# A minibinder for an actinomycete mpaB-type oxygenase domain

The target was an ER-bound oxygenase mpaB/mpaB'/Rubber oxygenase catalytic domain-containing protein from Actinomycetota.

Target sequence: MVAFKTRKQWTEHFEPAEDYGFFGPDSVTWKVWTYPTSLILGFVRSVTIEHLDPNLTAAVVQSGGVKYRPHTRYSRTIRYFAMMVVGATEPTARAADVLVKVHSKAIGDDPVTGSTYDANRPSSQLWIHMTAWHSILYCYEKFGPGRLPAHEEERYWAECARSAELQTIDPEAVPRTRAEVAAYFAEWRPHLAASEACQDMVDFILPLGVALPPTLGRVRRTAMAPVRWVLSKGVISTYPKYVRQMFNLRQGPVMDAVARVLNKLFHAVTARSLNLQFQMLYLLTPAAAPVIGPALLGIPAKNPVTMTPREAQAAYGFDIPAEAHHDIRARQHARVFERNEKPSDEGLVESQQHIGSMDPYESARVG

Starting binder: SKEAIKREIARVLEKILDVMDELAGFFSSSSSSSSSSSGMSAGEYFEEFRELLFEKFLLELELGDDDDKYFQ

The two are predicted to dock like this:
């Protein structure tokens, strides 16, 4: 929990961003992604649904020697999403480049399914991307200001496609209209699978387990229970029936209506209070606060310009992931499947200083 | 129709937010303790708030399942 501050005090609390990133303060992306529904519900919906990709869950479970930590994974995911949409160009392009190298280590056999997994697989990268951008907009529509005007929605999906340039995604493969997005999800539906790992993630994330860090006292934990319940029911109300069945969730139309009333009101109230927005930000994703805070407050960037991700990659000397992943994946495939060796981490060692801390509890250790 | 229900839900939400502004005024300053623009007491605003919440609940229940075509 953070102290209440005036807008001036909040503005002084944050460093200005180096530039306006890929979209800037007048973009539809900044409007939608900085609205409270995105931070509070959209990220939860995104992360839960993304785990219906069996390649992703195998990569999460089977990769490396690092024990699975749901707080850490959620925090890293949300910080990256925040950087992608409101972060400055250089640190974001660098973080994206590092993630391709981190993902290159997540390759192997999945003994549960008998298939292989590869975290840099373009189809899975696009799935993560589309579940994020859809969940953010959908929660904004249902619990926020409502549907965008048609021309703004068109720009939203164009900006979604532009941000995909940071990933191993073919930019031409990205859906760009509401109809194309619907077709994309329909195509994916038969490939979705609710693995044990998926269920473990849902069981932790959906009750807002990230709002219960190990250092949270019993009094505050008890006070959070009603809020967590309301928000959880809100997220569930956004799932289609077949997704609820896959997650072993039971929620009917009466509870959906209750959840919609309470969540629409909660987010409308939160959107009118700068201090409530920061309370939720620091409770849910403190690691993303330095990235989101300047955008939320409208703090002018040091250099008020934007670039595309391709322009940033060229300017800063990073690879084009849509092209580079072929060679990276081929080398790791040869190491793992042909030579029976561990994946190479050569590029990751060089990049460790740029990854930053993903531990959401670092502040508690100082405190 | 669903469009008519959605418009009514939006209108009810605006009324709820207006009532909350009036209630906040009673809590925060002497201007709130004298009278509102409508002349209603804080108790009358609380009753209106409850009625509007229930009206919104009935409208949300009538609207039913989401019309999001993306994730069918």
């Amino acid at each position: 929990m953070v102290a209440f501050k005036t807008r001036k005090q909040w503005t002084e609390h944050f460093e200005p961003a180096e530039d306006y990133g890929f979209f800037g303060p007048d973009s539809v992306t900044w409007k939608v992604w900085t609205y409270p529904t995105s931070l509070i519900l959209g990220f939860v919906r995104s992360v839960t649904i993304e785990h219906l990709d069996p390649n992703l869950t195998a990569a999460v479970v089977q990769s490396g020697g690092v024990k699975y930590r749901p707080h850490t994974r959620y925090s890293r995911t949300i910080r990256y999403f925040a950087m992608m949409v409101v972060g400055a160009t250089e640190p974001t392009a660098r973080a994206a480049d590092v993630l391709v190298k981190v993902h290159s280590k997540a390759i192997g056999d999945d003994p549960v399914t008998g298939s292989t997994y590869d975290a840099n697989r373009p189809s899975s990268q696009l799935w993560i991307h589309m579940t994020a951008w859809h969940s953010i907009l959908y929660c904004y529509e249902k619990f926020g200001p409502g549907r965008l005007p048609a021309h703004e929605e068109e720009r939203y999906w164009a900006e979604c496609a532009r941000s995909a340039e940071l990933q191993t995604i073919d930019p031409e493969a990205v859906p760009r209209t509401r109809a194309e997005v619907a077709a994309y999800f329909a195509e994916w539906r038969p490939h979705l699978a609710a693995s044990e790992a998926c269920q473990d993630m849902v069981d932790f994330i959906l009750p807002l387990g990230v709002a219960l860090p190990p250092t949270l006292g019993r009094v505050r934990r008890t006070a959070m229970a009603p809020v967590r319940w309301v928000l959880s029911k809100g997220v569930i109300s956004t799932y289609p029936k077949y997704v609820r069945q896959m997650f072993n969730l039971r929620q009917g139309p009466v509870m959906d209506a209750v959840a919609r009333v309470l969540n629409k009101l909660f987010h409308a109230v939160t959107a009118r209070s700068l201090n409530l927005q920061f309370q939720m930000l620091y409770l849910l994703t403190p690691a993303a606060a330095p990235v989101i805070g300047p955008a939320l407050l409208g703090i002018p960037a040091k250099n008020p310009v934007t670039m595309t991700p391709r322009e940033a990659q060229a300017a800063y000397g990073f690879d084009i992931p849509a092209e580079a992943h072929h060679d990276i994946r081929a080398r790791q495939h040869a190491r793992v499947f042909e030579r029976n060796e561990k994946p190479s981490d050569e590029g990751l060692v060089e990049s460790q200083q740029h990854i930053g801390s993903m531990d959401p509890y670092e502040s508690a250790r100082v405190g | 129709s669903k469009e008519a229900i959605k418009r009514e839900i939006a209108r009810v939400l605006e009324k709820i937010l207006d009532v909350m502004d009036e209630l906040a005024g009673f809590f925060s300053s002497s201007s709130s303790s004298s009278s509102s623009s409508s002349g209603m007491s804080a108790g009358e605003y609380f009753e209106e708030f409850r009625e509007l919440l229930f009206e919104k609940f009935l409208l949300e229940l009538e609207l039913g399942d989401d019309d999001d075509k993306y994730f069918q």

Every structure and every effect on binding described here was computed, and none was measured.

## The binder's tail and first helix

The first design made G64N in the binder's C-terminal tail. The starting binder had no reliable placement on the target, so Gly64 had no assignable partners. Following the mutation, the complex showed essentially unchanged predicted binding. The placement stayed uncertain, and the start remained the baseline.

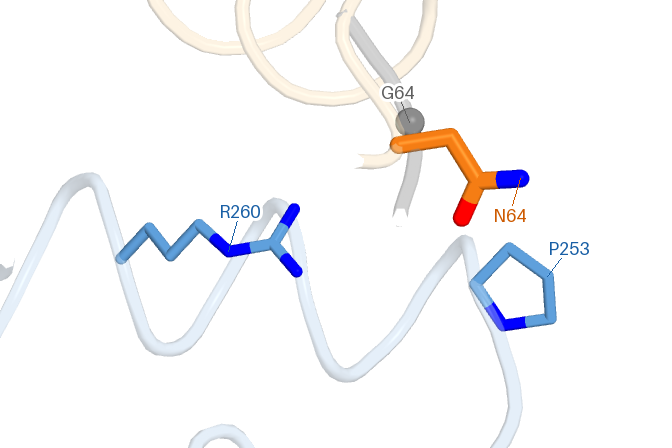
G64N beside target Pro253 and Arg260, with the old side chain gray, the new one orange and target residues blue. Only one of the repeated predictions is pictured each time, with dashes for its possible hydrogen bonds; the text goes by what most predictions agree on, which may be fewer bonds.

F71H changed another tail residue with no defined partners. When it was applied, contact with the target was expected to persist about as before. The more polar ring did not settle the binder, and was dropped.

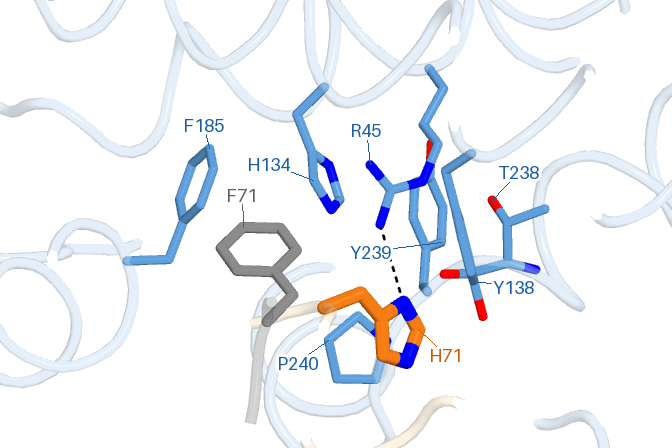
F71H among target residues including His134, Tyr138, Phe185 and Pro240.

L13V in the first helix came with G64S, D68H and F71G in the tail, all still without known contacts. This variant's modelled grip loosened. With neither version convincingly docked, no structural reason could be given.

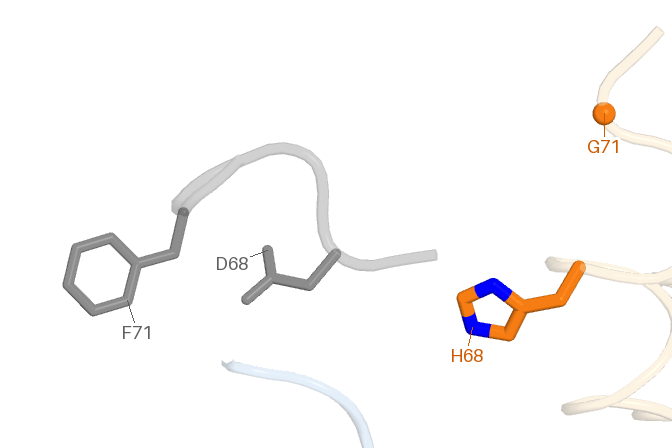
F71G and D68H, with the old binder overlaid on the new pose and no target residue close enough to draw.

The binder was next changed by K6R, early in the first helix, where the lysine had no known partner. Predicted binding improved, and this became the baseline. The binder now docked in a defined way, but Arg6 made no persistent contact with the target, so the contacts did not explain the gain.

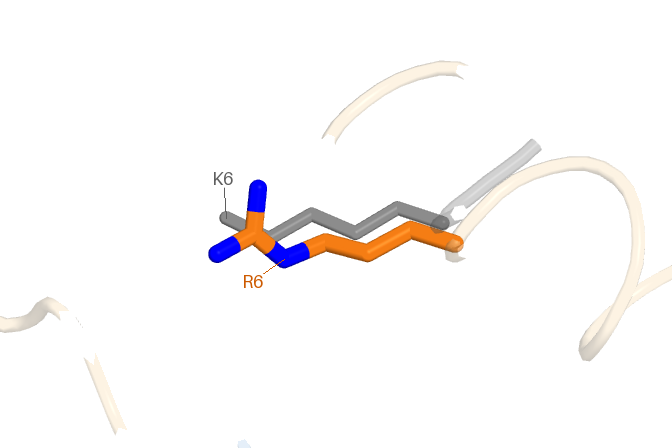
K6R, with no target residue close enough to draw.

## The two helices and the target's 253–272 stretch

One design combined L17F, D21Q, K56E and Y70L. Binder Leu17 had rested on target Ala268, Asp21 had paired with Arg272, and Lys56 had lain against Val261 and Lys264. Binder Tyr70 had nestled among target His134, Trp157, Arg178, Val181 and Ala182. With these swaps, the binder was predicted to be weaker, and its docking became uncertain. Losing the tyrosine ring or the salt bridge could have mattered, but the mutations could not be separated.

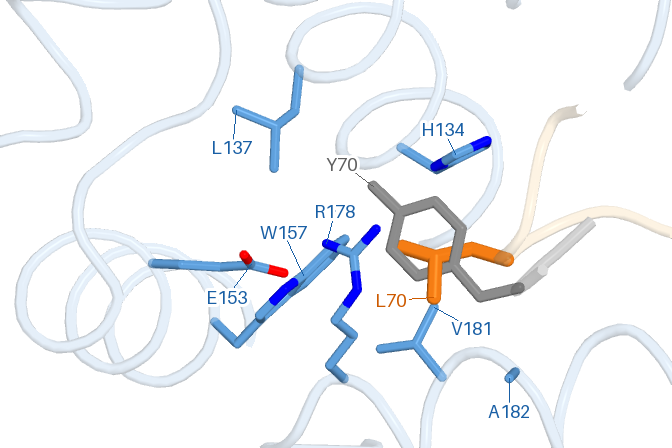
Y70L among target residues including His134, Trp157, Arg178 and Val181.

F57L and E60W in the second helix came with K69Y and Q72K. Binder Phe57 had covered target Val254, Ala257 and Val258, while Glu60 had formed salt bridges with Arg260 and Lys264. In the tail, Lys69 had grazed target Ala182, and Gln72 had made a backbone hydrogen bond with Arg189. Following these mutations, predicted binding was badly impaired, and no dependable pose remained. Tryptophan could not replace the acid's charge pairing, one plausible cause among several.

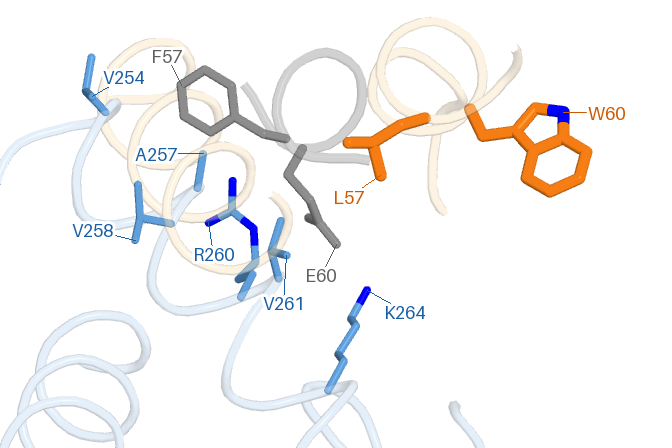
E60W and F57L overlaid on the earlier pose, near target Val254, Ala257, Val258, Arg260 and Lys264.

L13I altered a binder leucine that lay against target Leu265. When it was applied, contact was expected to weaken, and the docking lost definition. Isoleucine is just as hydrophobic but branches next to the backbone, which probably suited this helical contact less well.

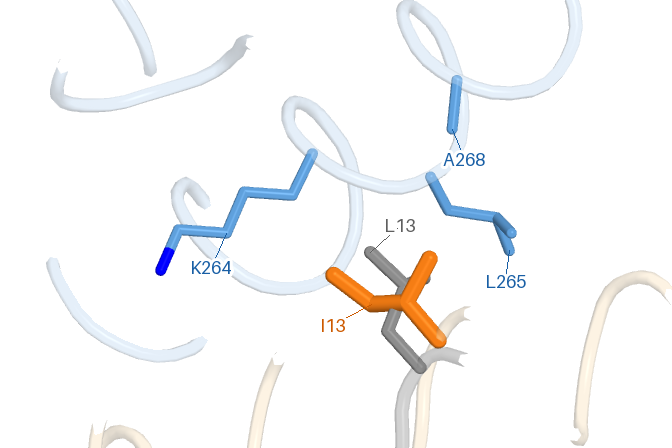
L13I beside target Lys264, Leu265 and Ala268.

L17M, F57S, E60D and D66H came together. Binder Leu17 had touched target Ala268, Phe57 the Val254 patch, Glu60 the basic pair Arg260 and Lys264, and Asp66 had paired with Lys142. The variant's predicted grip loosened sharply, leaving no clear pose. Serine offered little nonpolar surface and aspartate had a shorter reach, though neither was tested alone.

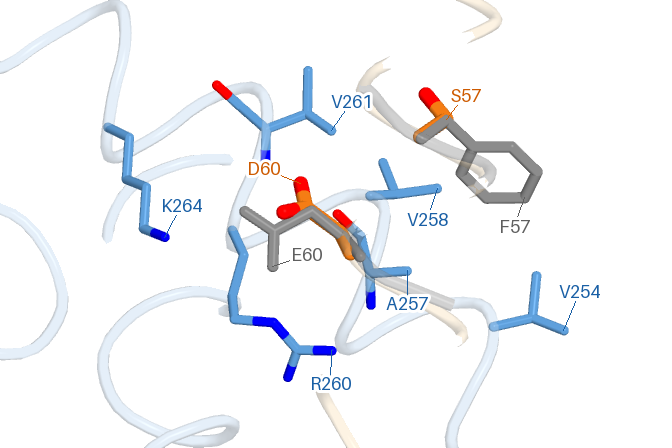
E60D and F57S overlaid on the earlier pose, near target Val254, Ala257, Val258, Arg260 and Lys264.

## Tail charges and the helix edges

The binder was then changed by S41T in the linker between the helices, R50K and F54Y in the second helix, and K69R. Only Lys69 had been in touch with the target, lightly, at Ala182. Predicted binding was enhanced, and all four mutations entered the baseline. Binder Arg69 formed salt bridges with target Glu141 and Glu153, despite nearby Arg147 and Arg178, while the other three stayed clear of the interface. Binder Phe71 also gained target Trp127, although Arg6 and Asp65 approached like charges. The new salt bridges were a plausible explanation, but K69R was never isolated.

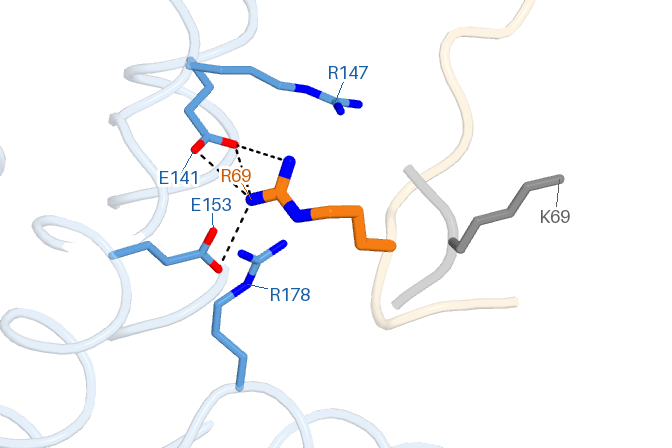
K69R among target Glu141, Arg147, Glu153 and Arg178.

L13I was tried on this baseline, where binder Leu13 touched both Leu265 and Ala268 of the target. With isoleucine swapped in, the binder was predicted to be much weaker and had no settled placement. The repeat suggested that leucine's shape mattered here.

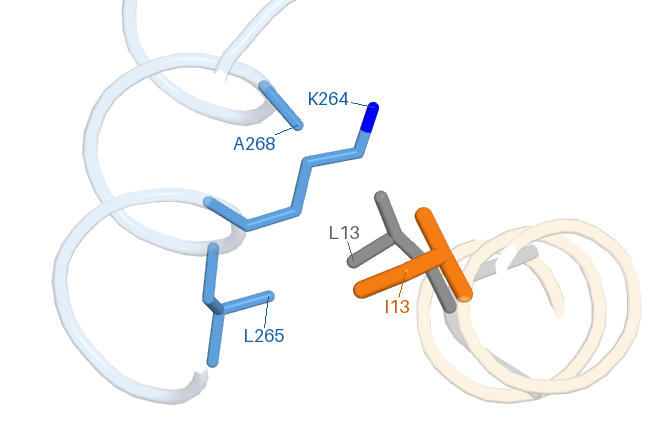
L13I beside target Lys264, Leu265 and Ala268.

Another design joined I9V, L53V, D68N and Q72E. Binder Ile9 had brushed target Lys264, Leu53 had brushed Val261 and Leu265, and Gln72 had skimmed Arg189 and Tyr242. Binder Asp68 had paired with target Arg45, hydrogen-bonded to His134 and leaned on Tyr138. Following these mutations, the complex showed greatly impaired predicted binding, with an uncertain pose. Neutralizing Asp68 was a reasonable suspect, though the other changes may have contributed.

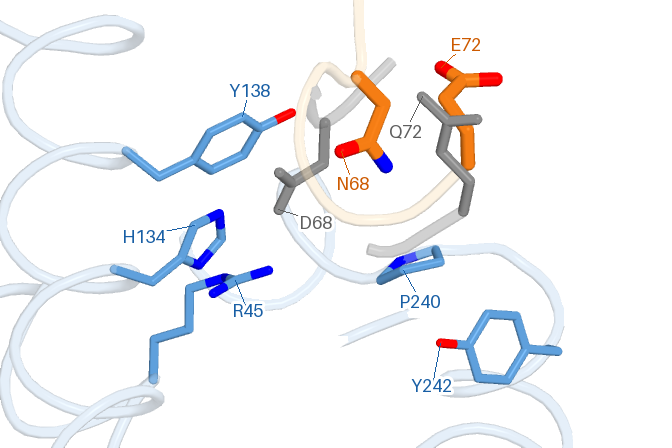
D68N and Q72E near target Arg45, His134, Tyr138, Pro240 and Tyr242.

E3D, L13V, D21H and D66T followed. Binder Glu3 had no lasting partner, Leu13 lay on target Leu265 and Ala268, Asp21 paired with Arg272, and Asp66 just reached Lys142. When these were applied, contact was expected to weaken greatly, and the docking was again unresolved. Valine shares isoleucine's early branching and may have fitted poorly too, but the design also removed the acids at 21 and 66.

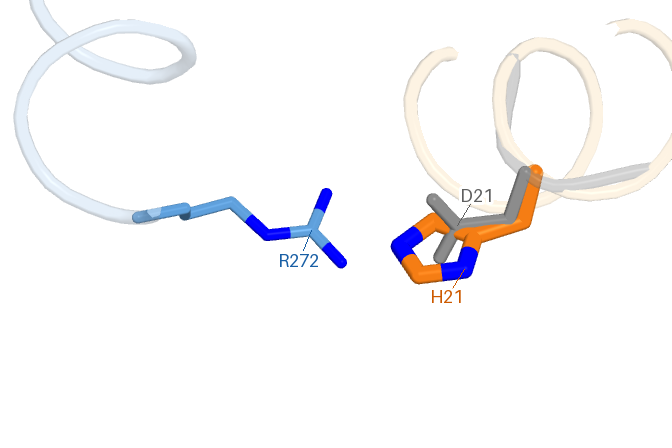
D21H overlaid on the earlier pose, beside target Arg272.

## The helical face and the tail pocket

F57I replaced the binder ring that covered target Val254, Ala257 and Val258. The variant's modelled grip loosened greatly. Ile57 kept Val258 and reached Val261, but lost Val254 and Ala257. A broad ring probably spanned these small side chains better, consistent with the earlier designs carrying leucine or serine here.

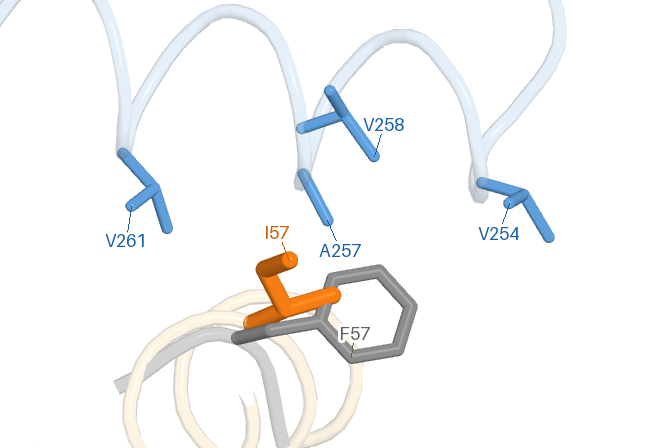
F57I against target Val254, Ala257, Val258 and Val261.

The binder was changed by D68F, at the aspartate that engaged target Arg45, His134 and Tyr138. What followed was a large predicted impairment and no trustworthy pose. Phenylalanine could supply neither the salt bridge nor the side-chain hydrogen bond, and may have been too bulky.

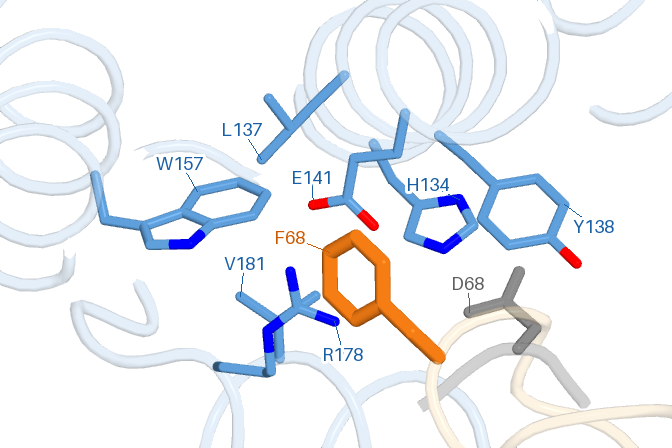
D68F among target residues including His134, Leu137, Tyr138 and Trp157.

L17Q changed the binder leucine lying against target Ala268 and Arg272. With glutamine swapped in, the binder was predicted to be far weaker. Gln17 made only a backbone hydrogen bond with Arg272. Binder Leu13 and Ile16 both left target Leu265, and new contacts from Leu13, Met20 and Leu53 did not compensate. The polar amide probably disturbed the helix's hydrophobic seating.

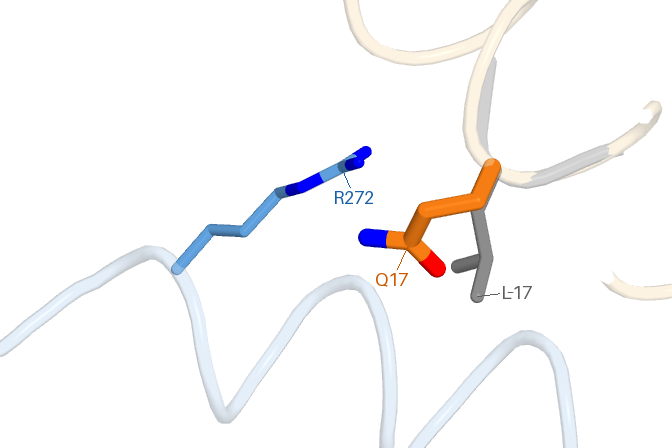
L17Q beside target Arg272, with the old binder overlaid on the new pose.

K56A shortened the binder lysine that lay against target Val261 and close to the like charge of Lys264. Following the mutation, the complex showed greatly improved predicted binding, and it became the baseline. Ala56 kept Val261. Binder Leu13 gained target Lys264, Leu17 gained Leu265, and Glu14 replaced Asp21 as the partner of Arg272. Removing a long, repelling side chain probably let the helices seat better. K56E had also removed the positive charge, in a design that fared worse, but it retained bulk and came with three other mutations.

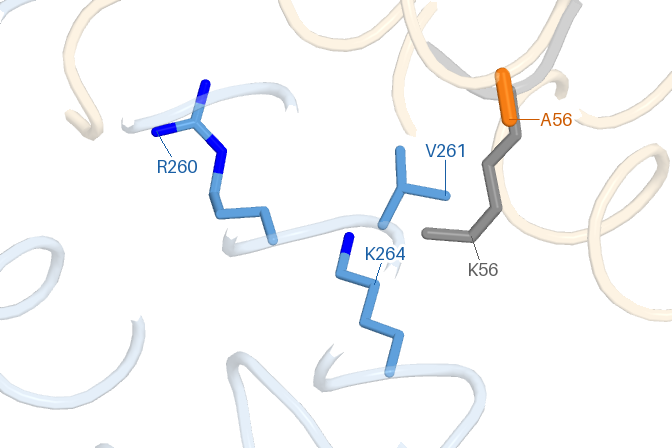
K56A beside target Arg260, Val261 and Lys264.

## What the target wants from a binder

The best design carried K6R, S41T, R50K, F54Y, K56A and K69R. It was predicted to bind far better than the start, with a confidently modelled interface.

Final binder: SKEAIRREIARVLEKILDVMDELAGFFSSSSSSSSSSSGMTAGEYFEEFKELLYEAFLLELELGDDDDRYFQ

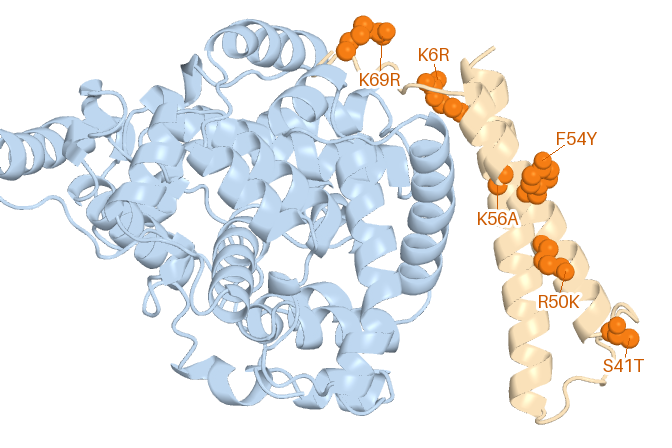
The final complex, with the target pale blue, the binder pale orange and side chains that differ from the start as orange spheres.

The predictions favored a nonpolar helical face against the target's 253–272 stretch. Binder Leu13, Ile16 and Leu17 gathered around target Leu265, with Met20 on Val269. Phe57 and Leu61 covered the area around target Val254 and Ala257, and small, neutral Ala56 met Val261. Acids bordered this face, with binder Glu60 pairing with target Arg260 and Lys264, and Glu14 with Arg272.

In the tail, the models favored aromatic rings and acids. Binder Tyr70 lay against target His134 and Trp157 and hydrogen-bonded to Glu153 and Arg178, while Phe71 sat among residues including Ile49, Trp127 and Phe185. Binder Asp65 and Asp66 paired with target Lys241 and Lys142. Aspartate was preferred at 68, although only its Tyr138 contact persisted in the final model, and Arg69's salt bridges were no longer evident.

The clearest things to avoid, according to the single-mutation predictions, were isoleucine at binder positions 13 or 57, polar glutamine at 17, phenylalanine at 68, and a lysine at 56 facing the target's own Lys264.